# Designing an antibody Fv against a TetR-type helix-turn-helix protein

The target, an HTH tetR-type domain-containing protein from Dubosiella newyorkensis (residues unprefixed): MTTQSELSREWITQALYELLKTKPFASITNKEITDKAGLSHITIYRLFDSKEEIILKDLKTRIRKSFLKEYHIADLFDFYQSNQELIDCLYQNHLSI

The starting Fv (heavy chain H: and light chain L:, each numbered sequentially): VH: EVQLVESGGGLVQPGRSLKLSCLASGSISSINVMKWIRQAPGKGLEWVASISQSGKYIYYADTVKGRFTISRDNARNTLYLQMTSLRSEDTALYYCAALREDDDGRISDFWGPGTVVTVSS VL: EIVLTQSPTTMAASPGEKVTLNCLASSSVSYMTWYQQKSGASPKLWIYGTSNLASGVPNRFSGSGSGTSYSLAISSMEAEDVATYYCLHFNPASPSTFGAGTKLELK

This is the structural model for those sequences.
Amino acid sequence: MTTQSELSREWITQALYELLKTKPFASITNKEITDKAGLSHITIYRLFDSKEEIILKDLKTRIRKSFLKEYHIADLFDFYQSNQELIDCLYQNHLSI
Amino acid sequence: EVQLVESGGGLVQPGRSLKLSCLASGSISSINVMKWIRQAPGKGLEWVASISQSGKYIYYADTVKGRFTISRDNARNTLYLQMTSLRSEDTALYYCAALREDDDGRISDFWGPGTVVTVSS
Amino acid sequence: EIVLTQSPTTMAASPGEKVTLNCLASSSVSYMTWYQQKSGASPKLWIYGTSNLASGVPNRFSGSGSGTSYSLAISSMEAEDVATYYCLHFNPASPSTFGAGTKLELK
């Protein structure tokens, strides 16, 4: 059901972010992500078109939450500091916010 | 279906070591996460450690970190828990558990009957 | 690092009665997992991803919640539902912790 797929997507996303703490995005494989997420290796292909889509969808959600009311320089700075590797990954992959 | 059987429990003195094994009836190479969970007599469940399919990603409860080592041997279909510097509060029934996601995304969970570890002077 | 507080500690219900067991997380989480353990038996996965019933779980069981507040409900209590129920926020990529459990008894 949709709730089951939502759980698997969340496990994949968290596994990717934990891996990003230790190694660059380009060096992270789909097999590594599913191993850490505790899911079968085909699940990531069933749920996402690409490794980049995992980050893009999650970052768009984070950005919308951070900018819901008004934009302050401190808020942008805090967001960047908290998400630096993720934002750098989007830049490296030419993804727009 | 996977059947799990734990062994290696027993009565030991504080400060000693013990190695638990969990043998699976089928291949564990497709098992996505294996875990040790313990339950002290008359108490609730306590997660102890988890290990990923490849053996690469390992997590421990703070209460056992530095003293216990989880490992898996996929070729022998066996999960291990090496316990050192045992304490009376480690006394519990130790369960082996496995989590598997099938190709349709369904989660299956398998538990053994447990092996008793008693740490007493 | 999440602390799960289950309430009540013990509950008794008559056959046919609606039962609700609660799990409060110390910080917001996206889902909850539930285990059932009958006396003298190994635990069984009961509900995962907040509301998905594990294989073999009767449809009188349901799970719900969001944020910090989650529950397991039984629409009509049956004698076979006597057990201890544990909540757990389980993510394979991080450490996990069980709640202390709620013991459900037949009144």
């Amino acid at each position: 059901m949709t709730t089951q797929s939502e759980l698997s997507r969340e496990w994949i996303t968290q596994a990717l972010y934990e891996l990003l703490k230790t190694k660059p995005f380009a060096s992270i494989t789909n097999k590594e992500i599913t191993d850490k997420a505790g899911l079968s290796h085909i699940t990531i292909y069933r749920l996402f078109d690409s490794k980049e889509e995992i980050i893009l969808k999650d970052l768009k959600t984070r950005i919308r939450k951070s900018f819901l009311k008004e934009y302050h320089i401190a808020d942008l700075f805090d967001f960047y500091q908290s998400n630096q590797e993720l934002i750098d990954c989007l830049y490296q992959n030419h993804l727009s916010i | 279906e996977v059947q799990l059987v734990e062994s290696g429990g027993g009565l030991v003195q504080p400060g000693r070591s013990l190695k638990l094994s969990c043998l699976a009836s089928g291949s564990i190479s497709s098992i996505n996460v294996m875990k040790w969970i313990r339950q002290a007599p008359g108490k609730g469940l306590e997660w102890v450690a988890s290990i990923s399919q490849s053996g690469k990603y390992i997590y421990y409860a703070d209460t056992v970190k530095g003293r216990f080592t989880i490992s898996r041997d996929n070729a022998r279909n066996t999960l291990y828990l090496q316990m050192t510097s045992l304490r009376s509060e480690d006394t519990a029934l130790y369960y082996c558990a496995a989590l598997r996601e099938d190709d349709d995304g369904r989660i299956s969970d398998f538990w053994g009957p447990g092996t008793v570890v008693t740490v007493s002077s | 690092e999440i602390v799960l507080t289950q309430s009540p500690t013990t509950m008794a219900a008559s056959p046919g009665e609606k039962v609700t067991l609660n799990c409060l997380a110390s910080s917001s989480v996206s889902y909850m997992t539930w285990y059932q353990q009958k006396s003298g038996a190994s635990p069984k996965l009961w509900i995962y991803g907040t509301s998905n019933l594990a294989s073999g779980v009767p449809n009188r069981f349901s799970g719900s919640g969001s944020g910090t507040s989650y529950s397991l409900a039984i629409s009509s209590m049956e004698a076979e539902d006597v057990a201890t129920y544990y909540c757990l926020h389980f993510n394979p990529a991080s450490p996990s912790t069980f709640g202390a459990g709620t013991k459900l008894e037949l009144k």

Every structure and binding effect described here is a computed prediction, not a measurement.

## Design 1: H:D103W and L:S51P

The starting Fv is the first template. H:D103, in CDR-H3, lies against I42, while L:S51, in CDR-L2, has no stable target contact.

Predicted affinity is far lower, and no reliable complex emerges. Tryptophan may crowd the site, or proline may distort its loop.

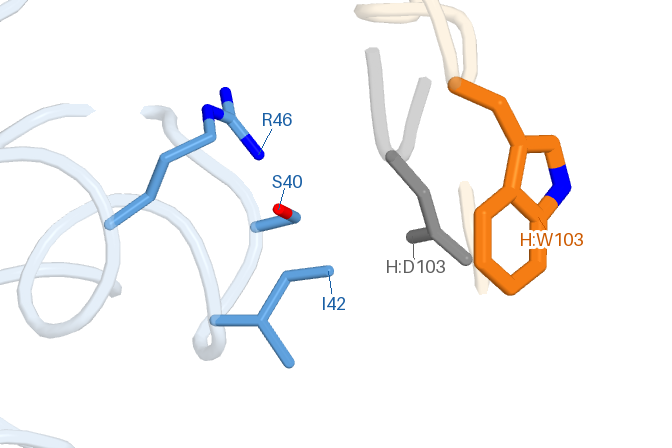
H:D103W (old side chain gray, new orange) placed on the template's pose, with target S40, I42 and R46 in blue. The close-ups each come from a single predicted structure, whose polar contacts are dashed; the discussion ignores those that don't recur across predictions.

## Design 2: H:S52R and L:S30H

H:S52, in CDR-H2, sits against D35 and hydrogen-bonds to it. L:S30, in CDR-L1, hydrogen-bonds to E10.

The pair is predicted to be strongly damaging, leaving the binding mode uncertain. Arginine complements aspartate's charge, but may not fit where a small serine already reaches D35.

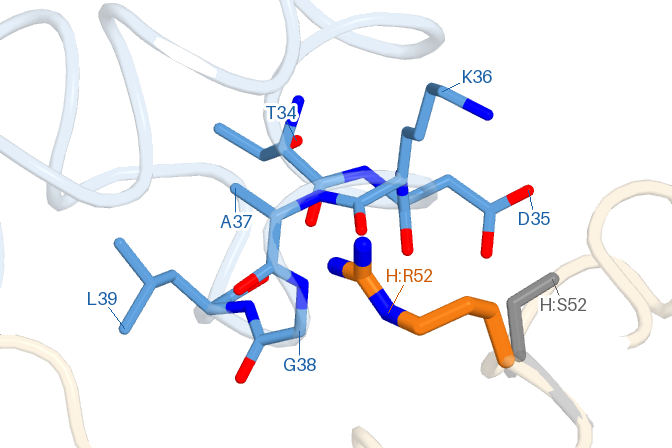
H:S52R placed on the template's pose, with target D35 and its neighbours.

## Design 3: H:S52N and H:S54T

Both CDR-H2 serines hydrogen-bond to D35, H:S54 through its backbone as well as its side chain.

Although the swaps are conservative, predicted affinity is much lower, with no dependable pose. The network around D35 may need precise geometry as well as polarity.

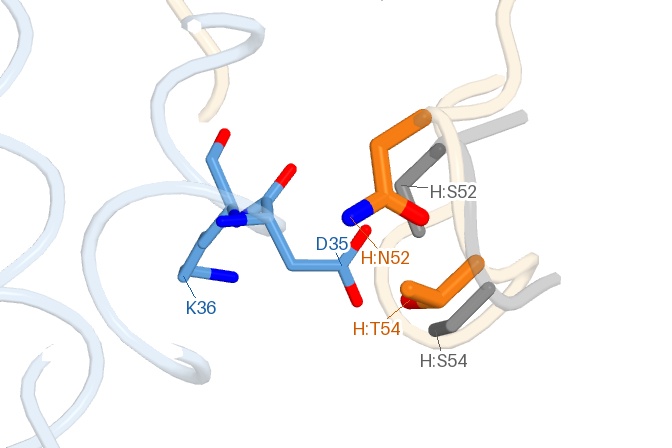
H:S52N and H:S54T placed on the template's pose, with target D35 and K36.

## Design 4: H:Y59R and H:D104N

H:Y59, in CDR-H2, hydrogen-bonds to K36. H:D104, in CDR-H3, only grazes Q4 and R46.

These swaps are predicted to be highly deleterious, and the Fv finds no clear placement. Both make it more positive near basic target residues, so repulsion is plausible.

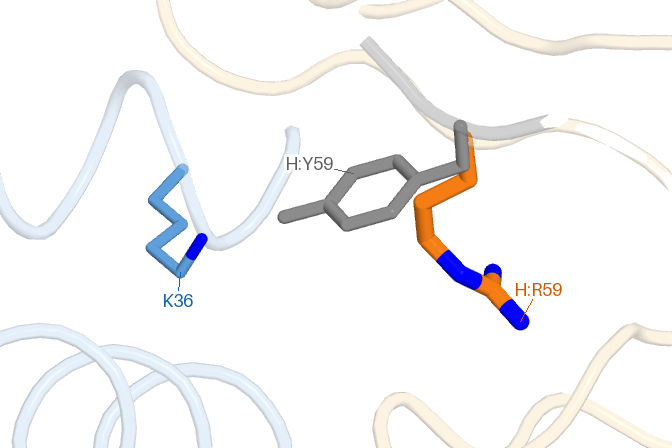
H:Y59R placed on the template's pose, with target K36.

## Design 5: L:S51L and L:A93K

L:S51 makes no lasting contact, whereas L:A93, in CDR-L3, nestles against A15 and K36.

Predicted affinity is far lower, without a trustworthy complex. Lysine may bring unwelcome length and charge beside K36, though the leucine could also contribute.

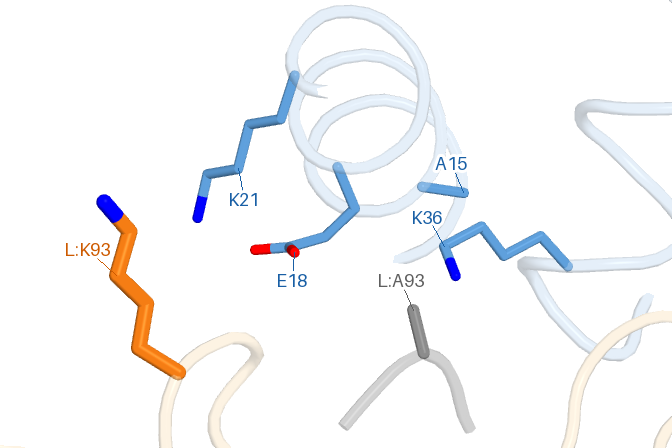
L:A93K placed on the template's pose, with target A15, E18, K21 and K36.

## Design 6: H:N32Y and H:K56R

H:N32, in CDR-H1, rests on the G38–L39 loop and hydrogen-bonds to the L39 backbone. H:K56, in CDR-H2, forms a salt bridge with E32 near the like-charged K23.

The combination is predicted to be severely damaging, and no pose is convincing. Arginine preserves the charge, so tyrosine's bulk against the loop is the likelier suspect.

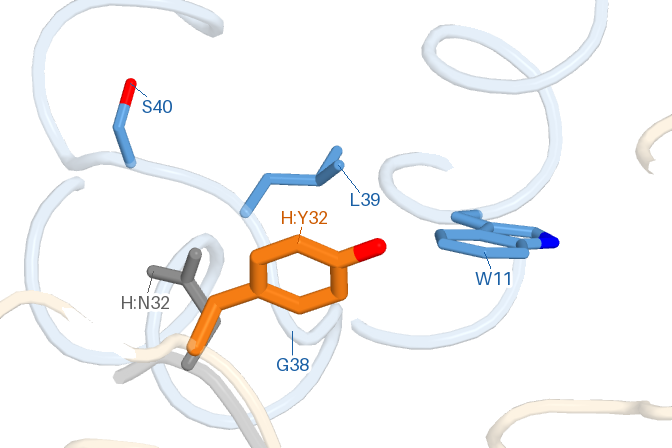
H:N32Y placed on the template's pose, with target W11, G38, L39 and S40.

## Design 7: H:E101H and L:Y31F

H:E101, in CDR-H3, contacts L39 and T43, hydrogen-bonds to S8, T43 and the S40 backbone, and forms a salt bridge with R46. L:Y31, in CDR-L1, lies along L7, E10 and W11, hydrogen-bonding to W11.

Predicted affinity is higher, and this design becomes the template. Histidine keeps the packing and the S40 bond but gives up the other polar links. Phenylalanine covers E6, L7 and E10, while H:I107 now reaches W11 and H:D103 bonds to S40. Shedding polar groups that are costly to bury may outweigh the lost bonds, but neither swap is isolated.

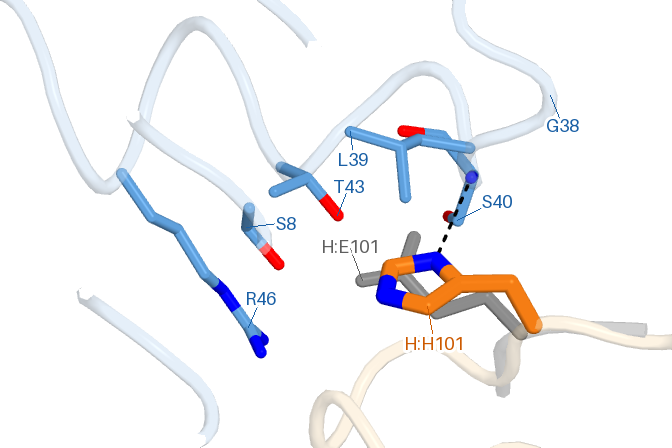
H:E101H with target S8, G38, L39, S40, T43 and R46.

## Design 8: H:H101F and L:F90G

H:H101 touches L39 and T43 and bonds to the S40 backbone. L:F90, in CDR-L3, leans on W11.

This pair is predicted to be very deleterious, with no well-defined complex. Phenylalanine lacks histidine's hydrogen-bonding nitrogens, and glycine removes a ring from W11; either could matter.

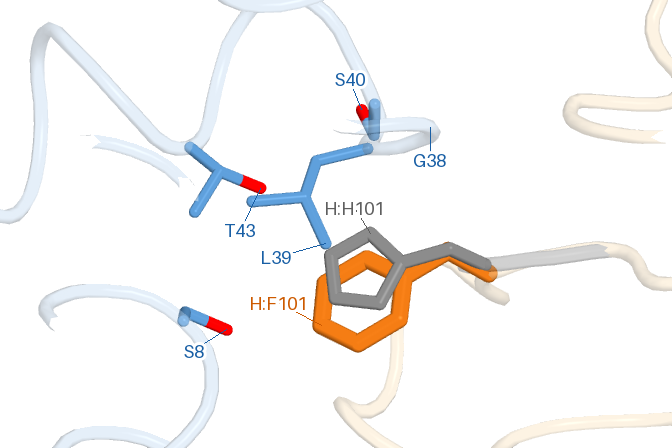
H:H101F placed on the template's pose, with target S8, G38, L39, S40 and T43.

## Design 9: H:S54L and L:F31R

H:S54 bonds twice to D35, and L:F31 covers the helical residues E6, L7 and E10.

Predicted affinity is much lower, and the docking is unresolved. Leucine cannot replace the hydroxyl that meets D35, and arginine may cover L7 poorly despite the nearby glutamates.

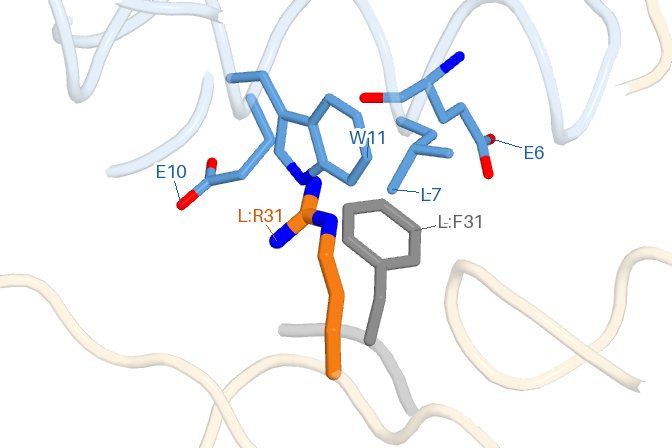
L:F31R placed on the template's pose, with target E6, L7, E10 and W11.

## Design 10: H:H101E and L:F31A

Glutamate returns in place of H:H101, beside L39, S40 and T43, while alanine replaces the ring spanning E6, L7 and E10.

The swaps are predicted to be deleterious. Glutamate bonds to T43 and the S40 backbone without recovering the R46 salt bridge. Alanine reaches only L7, and H:I107 leaves W11. Reduced packing on this helix plausibly contributes.

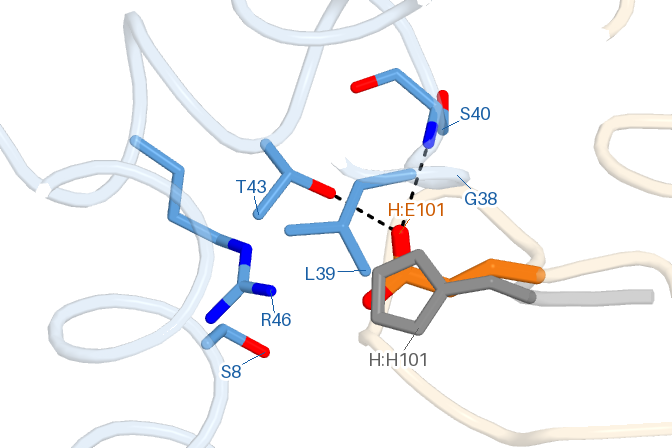
H:H101E with target S8, G38, L39, S40, T43 and R46.

## Design 11: H:Q53R and H:Y57F

In CDR-H2, H:Q53 bonds to D35 through its backbone, and H:Y57 lies across L19, D35 and K36.

Predicted affinity is far lower, with no credible pose. The contacts do not explain this, since both the backbone and an aromatic ring remain.

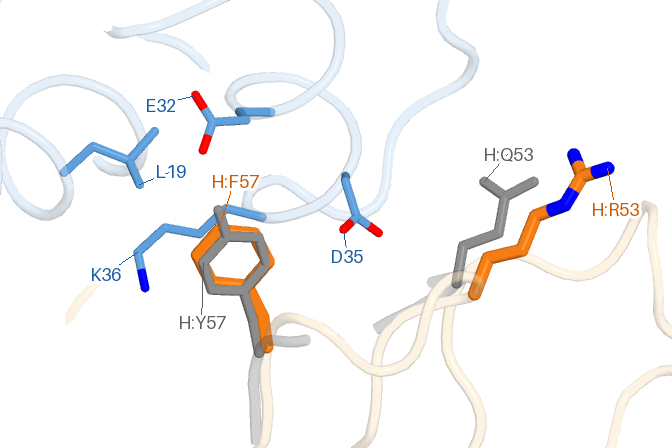
H:Y57F and H:Q53R placed on the template's pose, with target L19, E32, D35 and K36.

## Design 12: L:S30N and L:N52H

L:S30 touches and hydrogen-bonds to E10. L:N52, in CDR-L2, rests on T3.

The pair is predicted to be neutral, so the template stays. Asparagine preserves both interactions with E10, and histidine contacts Q4 instead of T3, apparently an even trade.

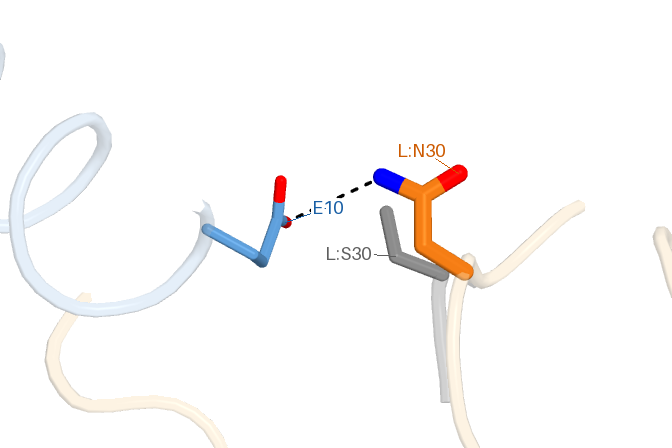
L:S30N with target E10.

## Design 13: H:S54T and H:D103V

H:S54 bonds to D35. H:D103 hydrogen-bonds to S40, touches I42 and bonds through its backbone to R46.

Predicted affinity is lower. Threonine retains both D35 bonds, but valine only rests on R46, and H:H101 loses its hold on S40 and T43. That points toward the lost aspartate, although H:S54T also appears in the unfavorable design 3 and cannot be cleared.

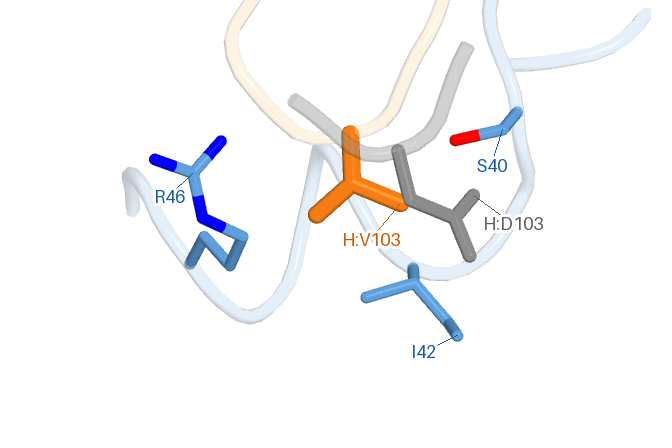
H:D103V with target S40, I42 and R46.

## Design 14: H:S29A and L:F90W

H:S29, in CDR-H1, has no consistent target contact. L:F90 sits against W11.

These swaps are predicted to be beneficial, and both enter the template. Alanine stays clear of the target, while tryptophan touches W11 and A37 and gains a backbone hydrogen bond to W11. Nearby, L:P92 trades G38 for Q14 and A15, and L:A93 moves to E18. The larger ring probably improves the fit, though an indirect effect of the alanine remains possible.

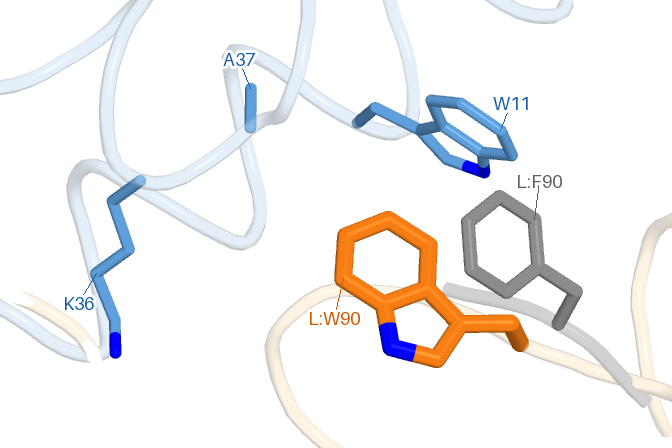
L:F90W with target W11, K36 and A37.

## Design 15: H:Y59W and H:I107F

H:Y59 hydrogen-bonds to K36, and H:I107, in CDR-H3, touches W11.

The pair is predicted to be advantageous and is carried forward. Tryptophan lies against K36 in place of the hydrogen bond, and phenylalanine spans L7, W11 and L39. L:W90 loses its backbone bond to W11. Broader nonpolar contact likely compensates, with either ring or both responsible.

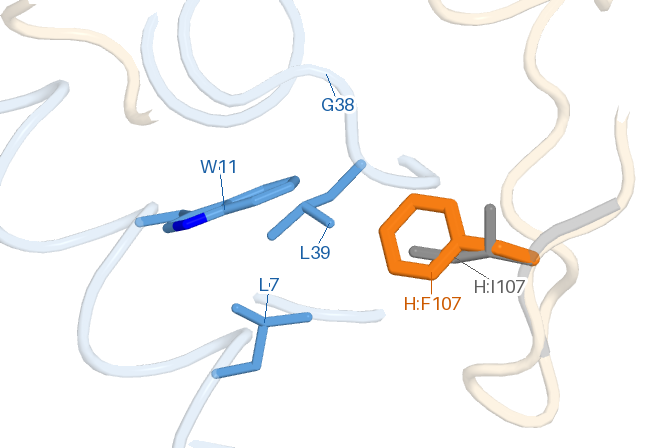
H:I107F with target L7, W11, G38 and L39.

## What the predictions favor

Design 15 is the best overall, combining H:S29A, H:Y59W, H:E101H, H:I107F, L:Y31F and L:F90W. Its modelled interface is confident, and its predicted affinity is far higher than the starting Fv's.

Final sequence: VH: EVQLVESGGGLVQPGRSLKLSCLASGSIASINVMKWIRQAPGKGLEWVASISQSGKYIWYADTVKGRFTISRDNARNTLYLQMTSLRSEDTALYYCAALRHDDDGRFSDFWGPGTVVTVSS VL: EIVLTQSPTTMAASPGEKVTLNCLASSSVSFMTWYQQKSGASPKLWIYGTSNLASGVPNRFSGSGSGTSYSLAISSMEAEDVATYYCLHWNPASPSTFGAGTKLELK

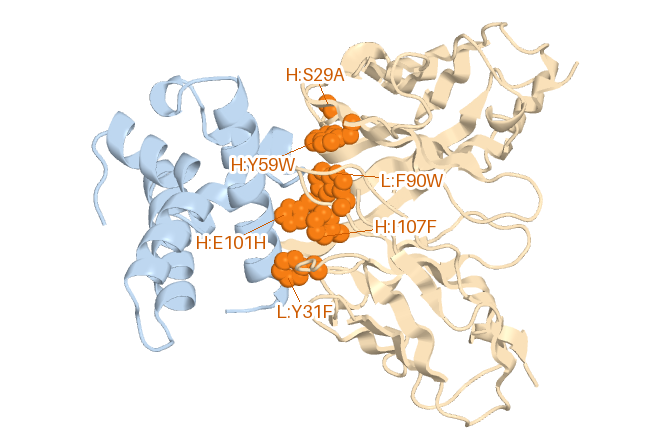
The final complex, with the target pale blue, the binder pale orange and side chains changed from the start as orange spheres.

The predictions favor aromatic coverage of the target's L7, W11 and L39, supplied by L:F31, L:W90 and H:F107, with L:P92 alongside. They also favor rings against K36, at H:Y57 and H:W59.

The polar anchors are small serines at H:S52 and H:S54 for D35, a positive H:K56 for E32, and hydrogen-bonding H:N32, H:H101 and H:D103 for the G38–S40 loop.

Because all swaps come in pairs, the cautions are tentative: avoid bulk around D35 and that loop, added positive charge near K36, and removal of the rings at L:F31 and L:W90.